Mutating a nanobody against the phosphocarrier protein HPr

This site on the phosphocarrier protein HPr, from Bacillota, posed a problem of mixed chemistry. Leucines and isoleucines on its helices lay close to acidic side chains on its strands and to a lysine and a serine in a loop. A nanobody had to cover the nonpolar surface without leaving polar groups buried and unpaired.

HPr sequence: MVEEKVIIVNDEGLHARPAARYLQEAIKYQCDITLIKDNVEYDGKSILSILSMGAFKGSEITIRCNGDDEKAALENLKDFIENELH

Starting nanobody: QVQLQESGGGLVQPGGSLRLSCAASGFISDDSYVSWVRQAPGEGREWVSSINLVLDLPYYADSVKGRFTIARDNVKNTLYLLMDSLKSDDTAVYYCAKRVAAGSNSGGRTYWGQGTQVTVSS

A model of the two together, with the target as the first chain:
Amino acid sequence: MVEEKVIIVNDEGLHARPAARYLQEAIKYQCDITLIKDNVEYDGKSILSILSMGAFKGSEITIRCNGDDEKAALENLKDFIENELH
Amino acid sequence: QVQLQESGGGLVQPGGSLRLSCAASGFISDDSYVSWVRQAPGEGREWVSSINLVLDLPYYADSVKGRFTIARDNVKNTLYLLMDSLKSDDTAVYYCAKRVAAGSNSGGRTYWGQGTQVTVSS
Repeated sequence: MVEEKVIIVNDEGLHARPAARYLQEAIKYQCDITLIKDNVEYDGKSILSILSMGAFKGSEITIRCNGDDEKAALENLKDFIENELH
Repeated sequence: QVQLQESGGGLVQPGGSLRLSCAASGFISDDSYVSWVRQAPGEGREWVSSINLVLDLPYYADSVKGRFTIARDNVKNTLYLLMDSLKSDDTAVYYCAKRVAAGSNSGGRTYWGQGTQVTVSS
């Protein structure tokens, strides 16, 4: 199990089209992915869970990955959120 | 409990085609996705294709784009993988996997089938 923190930087956050794009990246990995905001855990592979987080620009979230491809998933998802989420 | 059963694997020549089926039973959720994942001998699992049940959009790995098509029949609760232009590199056990969400607060579960063997050899 691995985890890292990221700050949401895009204007829309994890909502609308950015949420769908994040999910498209997350489903490539076999590991369990949990997003954590304000000590609440959300299913990082559920579009309804992600939309319910209220993760807007400036939100600090933790990405937790647990499974065989956990390191690759964490690296790609952190990079995606920091650099490609729009 | 969600149960998945794959079928349709077999031996095929390069350039050939196969249709894999995944029959699902048990609990069904609208906020889930279904995937095909493959594993070649001595290698890790490789994601092949997924369809998100909310977005109803298919996604493919670059290695299969243009050759494979994922489809579903919601009435029969069945997922398909149509594989065309098969190559020896496509030889693997193909698994159907379904993610079922647990709600808004914590992770869902992934259910796996037993796998079906696809062998591409002359």

Nothing was measured: the structures were predicted, and every binding outcome was inferred from them. Each step mutated the parent sequence, meaning the best nanobody up to that point. Numbering is sequential along each chain rather than by an antibody scheme, and residues belong to the nanobody unless assigned to HPr.

Step 1 was L55->I + S104->T + G108->D. L55 in CDR2 had rested on HPr A20. In CDR3, S104 had no regular partner, and the G108 backbone hydrogen-bonded to HPr D43. By the model, the variant was less likely to bind and lacked a reliable pose. An aspartate beside HPr D43 may have caused repulsion, though that mutation was not tested alone.

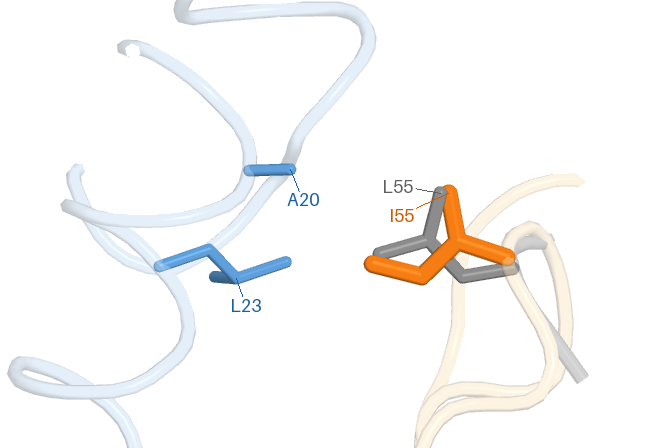
L55->I near HPr A20 and L23, with the old side chain gray, the new one orange and target residues blue. In every panel, a dashed line is a polar contact in that particular model; some don't hold up in repeat predictions, and the text doesn't count them.

Step 2 made Y59->H + R99->H. Y59 in CDR2 had lain against HPr Q24 and I27, while R99 in CDR3 formed salt bridges with HPr D32 and D43 and pressed against HPr K45. Predicted binding became less likely, and no clear placement emerged. The shorter, mostly neutral histidines probably could not maintain those contacts.

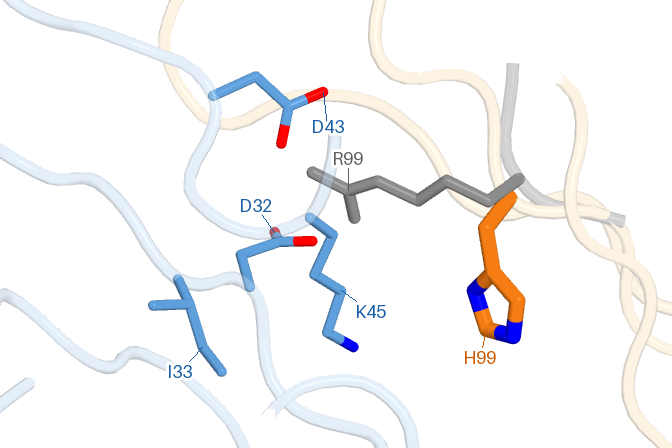
R99->H with HPr D32, I33, D43 and K45.

Step 3 tried Y33->F + R99->Y. Y33 in CDR1 had touched HPr I27 and K45, and R99 bridged the two HPr aspartates while sitting near the like charge of HPr K45. The model rated this variant more likely to bind, and it became the parent sequence. F33 kept both contacts, and Y99 hydrogen-bonded to HPr D43 while lying against HPr D43 and K45. Relief of charge repulsion may have outweighed the lost salt bridges, although F33 could also have contributed.

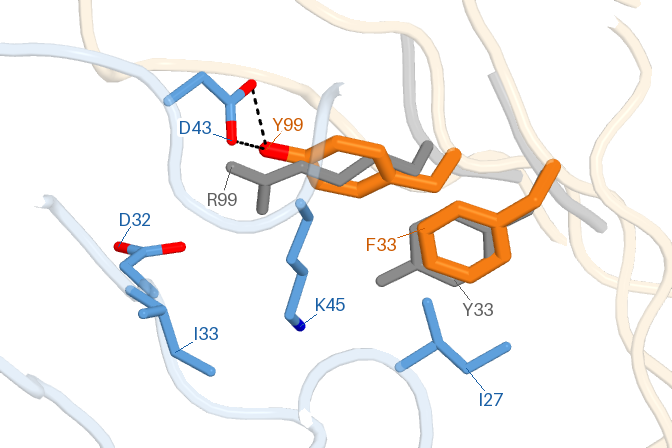
R99->Y + Y33->F among HPr I27, D32, D43 and K45.

Step 4 introduced D30->R + N52->V. D30 in CDR1 had no lasting contact, whereas N52 in CDR2 leaned on HPr L23. The result was far less likely to bind, by the model, and could not be placed with confidence. Branched valine may have fitted poorly, or the charge reversal may have disturbed CDR1.

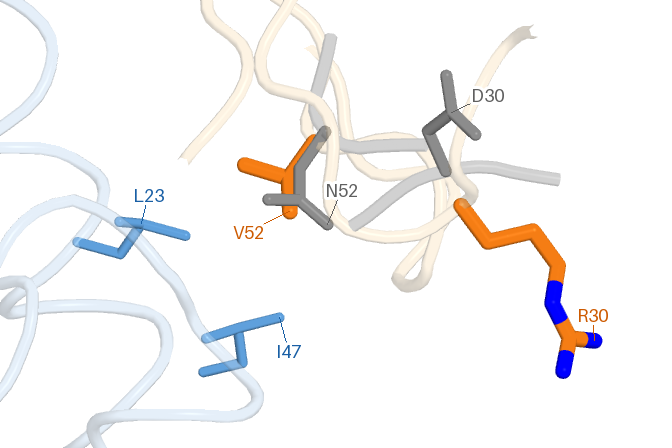
N52->V + D30->R with HPr L23 and I47.

Step 5 changed CDR2 with S50->I + V54->Y. S50 had touched HPr I27, and V54 had touched HPr I47. Binding was predicted to be far less likely, with no dependable pose. Although both partners were hydrophobic, the larger side chains may have lacked room.

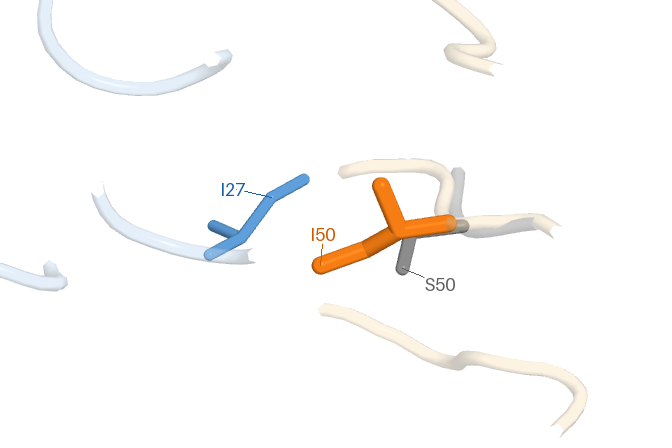
S50->I beside HPr I27.

Step 6 combined V54->L + A101->P + S106->P. V54 had rested on HPr I47. In CDR3, A101 had only grazed HPr D43 and S46, and S106 had brushed HPr E41, Y42 and D43. This variant was more likely to bind in the model, and all three mutations were carried forward. L54 met HPr L48, P101 sat on HPr S46, and P106 covered HPr T34, E41 and Y42. D31 gained hydrogen bonds to the backbone of HPr I47 and L48, and the S104 backbone gained one to HPr S49, while L55 left HPr A20. The prolines may have stiffened CDR3 in a fitting shape, but their effect was not separated from the leucine's.

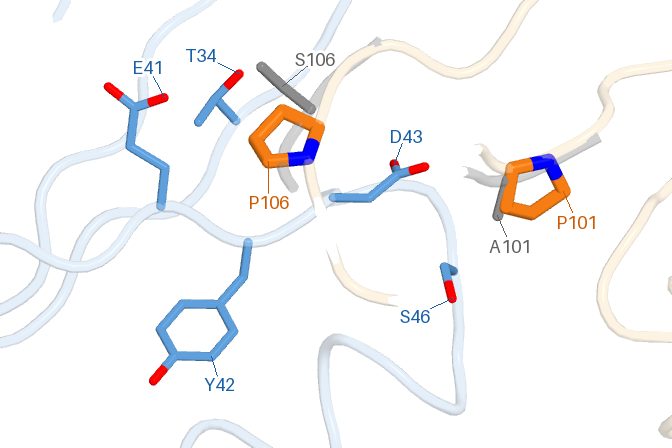
S106->P + A101->P with HPr T34, E41, Y42, D43 and S46.

Step 7 was D31->Y + S50->W + Y99->E. D31 in CDR1 had hydrogen-bonded to HPr S46 and the backbone of HPr I47 and L48, S50 had touched HPr I27, and Y99 had engaged HPr D43 and K45. The model judged binding far less likely and found no convincing arrangement. Plausible causes included the loss of the D31 bonds, crowding by tryptophan and a new negative charge beside HPr D43.

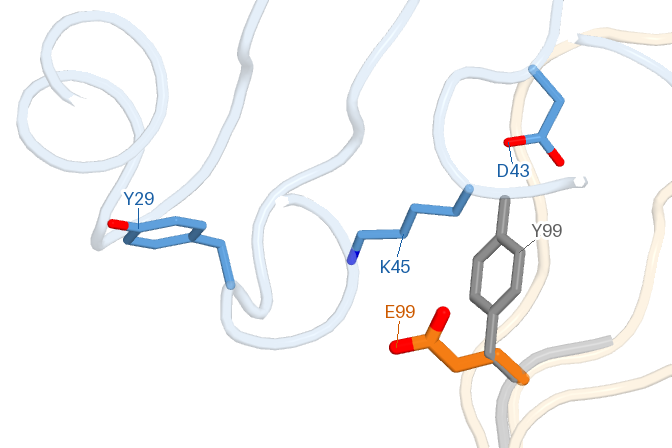
Y99->E near HPr Y29, D43 and K45.

Step 8 made F33->L + A102->Y + G103->D. F33 had spanned HPr I27 and K45, while A102 and G103 in CDR3 skimmed HPr D43 and S46, respectively. The variant came out far less likely to bind in the prediction. Y102 hydrogen-bonded to HPr S49 and the HPr D43 backbone, but L33 reached only HPr I27 and D103 found no steady partner. W47 gained contact with HPr I27 as S50 lost it, and S104 and P106 parted from HPr S49 and T34. The new bonds apparently did not repay these losses.

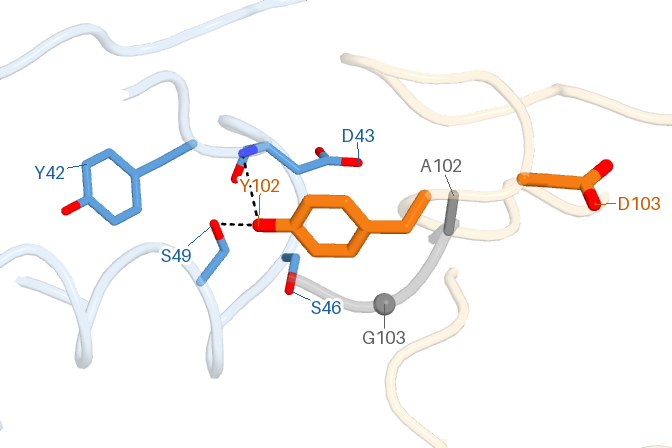
A102->Y + G103->D with HPr Y42, D43, S46 and S49.

In step 9, D31->V + S50->I + P101->L replaced the aspartate bonded to HPr S46, I47 and L48, the serine on HPr I27 and the proline on HPr S46. Modelled binding was far less likely, and the pose was uncertain. Valine's side chain cannot accept hydrogen bonds, which offered one explanation, with added bulk at the other positions offering another.

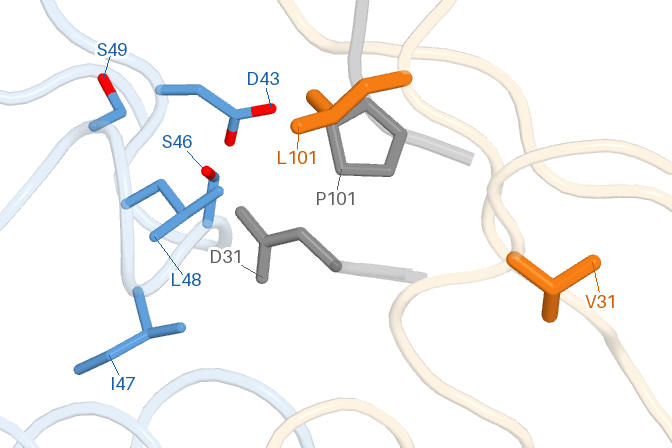
D31->V + P101->L around HPr S46, I47, L48 and S49.

Step 10 tried Y99->K + P101->R. Y99 had lain against HPr D43 and K45, and P101 against HPr S46. By the model, the pair made the nanobody far less likely to bind. K99 and R101 formed salt bridges with HPr D32 and D43, respectively, but F33 lost HPr K45 and framework W112 lost HPr Q30. Extra positive charge near HPr K45, together with lost ring packing, may have cost more than the bridges returned.

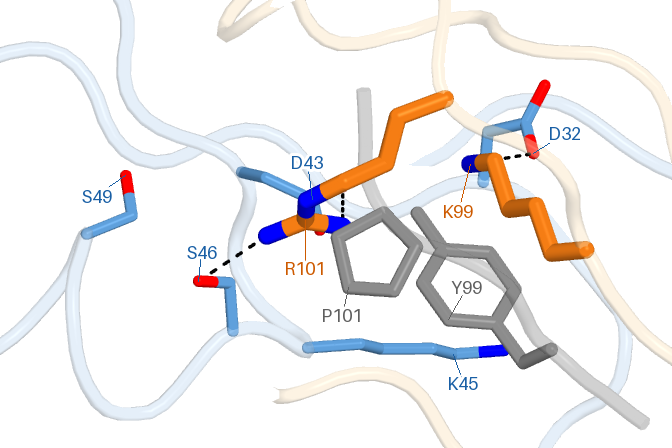
P101->R + Y99->K among HPr D32, D43, K45 and S46.

Step 11 introduced F33->Y + S50->F + G103->S. F33 had contacted HPr I27 and K45, S50 had shared HPr I27, and G103 had just reached HPr S46. The computed outcome was a design far less likely to bind, without a settled pose. Since the starting interface had accommodated Y33, crowding by F50 seemed the stronger suspect.

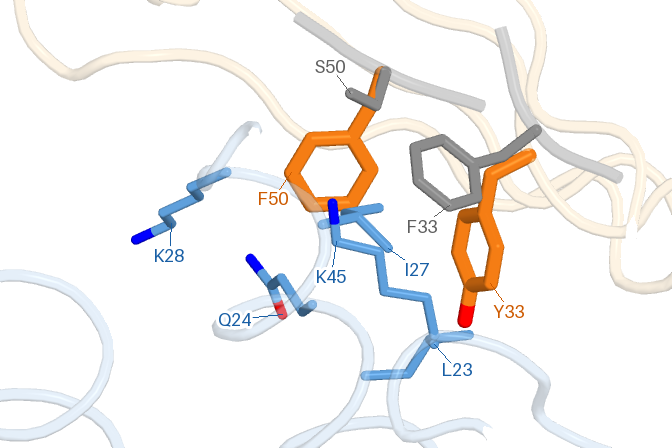
F33->Y + S50->F with HPr L23, Q24, I27, K28 and K45.

Step 12 was S35->E + S104->Y. S35 in CDR1 had lightly touched HPr I27, and the S104 backbone had bonded to HPr S49. The model found binding far less likely and gave no trustworthy placement. Burying a glutamate near nonpolar HPr I27 may have been costly, though the tyrosine could not be ruled out.

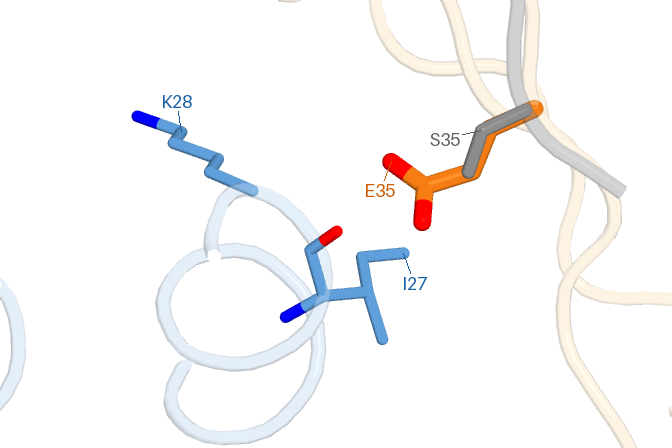
S35->E near HPr I27 and K28.

Step 13 made L57->S + G107->V, at CDR2 and CDR3 positions that had no consistent contact with HPr. The variant was more likely to bind, by the model, and took over as the parent sequence. V107 rested on HPr D32 and S57 grazed HPr Q24, while the bond from S104 to HPr S49 disappeared. Valine may have extended the contact surface and restrained the loop, although the serine could have helped too.

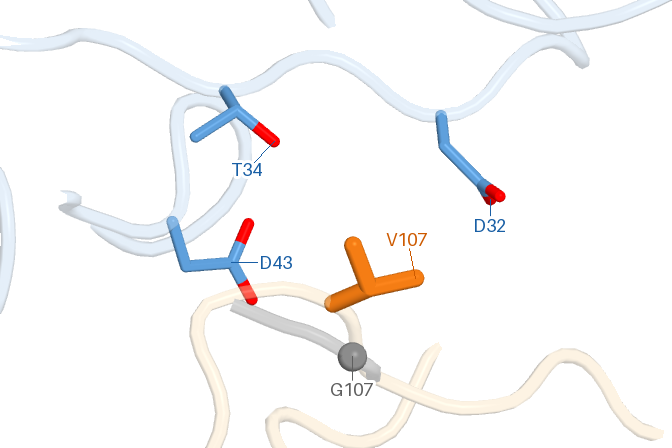
G107->V with HPr D32, T34 and D43.

Step 14 altered CDR1 with S29->Y + D30->R. Neither old residue had touched HPr steadily. Binding became far less likely in the model. The new residues made no steady contact either, yet the nanobody shifted, and Y59 lost its hydrogen bond to HPr E25 and its packing against HPr K28. Local contacts did not explain the shift.

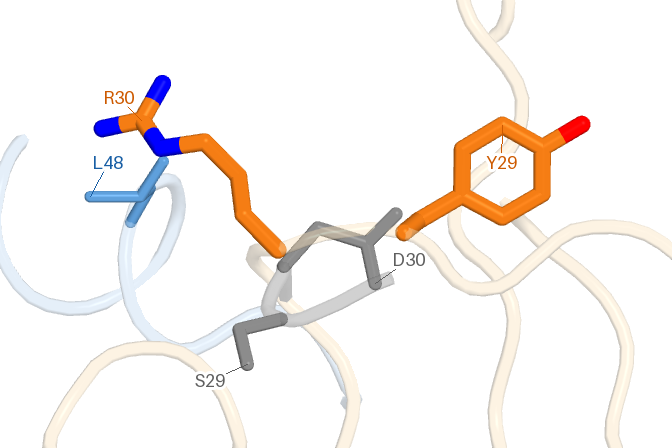
D30->R + S29->Y with HPr L48.

Step 15 combined D31->G + L54->F + P101->D. D31 had bonded to HPr S46, I47 and L48, with L54 against HPr L48 and P101 against HPr S46. The prediction made this variant far less likely to bind. G31 only brushed HPr K45 and I47, F54 moved to HPr I47, and D101 hydrogen-bonded to HPr S46. L55 and G108 regained HPr A20 and D43, while framework R45 lost HPr Q30. The gains probably could not replace the D31 network.

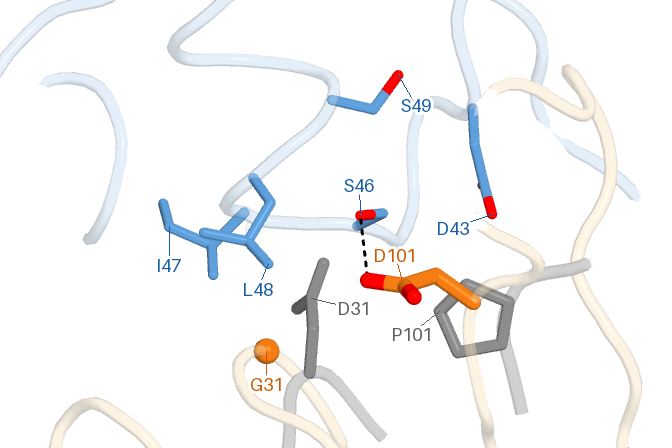
D31->G + P101->D around HPr D43, S46, I47 and L48.

Step 16 tried D30->R + P58->A, in CDR1 and CDR2, where neither residue had a regular HPr partner. The model rated it less likely to bind. Neither replacement found a partner, but D31 lost its bond to the HPr L48 backbone and Y59 its bond to HPr E25. An indirect change in loop shape was one possible cause.

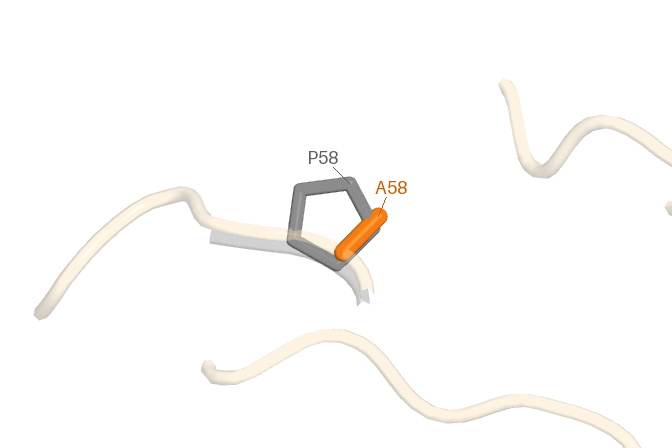
P58->A, with no HPr residue close enough to draw.

The best design overall was the parent sequence from step 13, carrying Y33->F + V54->L + L57->S + R99->Y + A101->P + S106->P + G107->V. By the model, it was far more likely to bind than the start, and its interface was confidently predicted.

Final nanobody: QVQLQESGGGLVQPGGSLRLSCAASGFISDDSFVSWVRQAPGEGREWVSSINLLLDSPYYADSVKGRFTIARDNVKNTLYLLMDSLKSDDTAVYYCAKYVPAGSNPVGRTYWGQGTQVTVSS

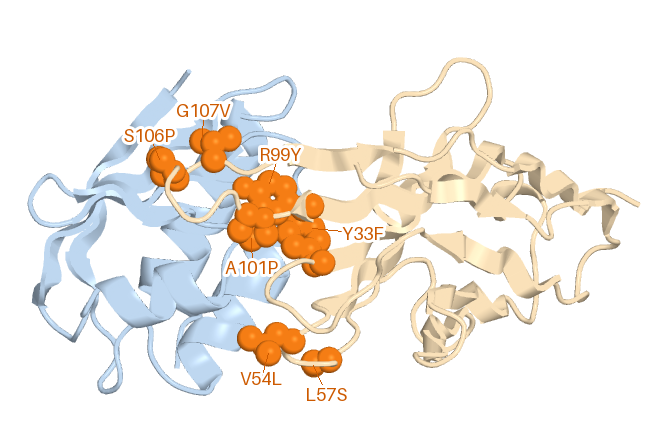
The final complex, with HPr pale blue, the nanobody pale orange and side chains that differ from the start as orange spheres.

The predictions favored an aspartate at nanobody position 31, hydrogen-bonded to HPr S46 and the backbone of HPr I47 and L48. They also favored neutral aromatic rings: F33 across HPr I27 and K45, Y99 at HPr D43 and K45, and Y59 along HPr Q24, E25 and K28. Modest nonpolar side chains surrounded these, with L54 on HPr L48, P101 on HPr S46, P106 on HPr E41 and Y42, and V107 on HPr D32. The small, polar S50 and N52 met HPr I27 and L23, while framework W47 met HPr K28, and R45 and W112 met HPr Q30.

The predictions disfavored variants that replaced D31, enlarged S50, put arginine at position 30, or introduced charge at positions 35, 99, 101, 103 or 108. Because mutations always came in groups, these were patterns rather than isolated effects. Overall, the model preferred close fit and preserved hydrogen bonds to extra salt bridges with the acidic strands of HPr.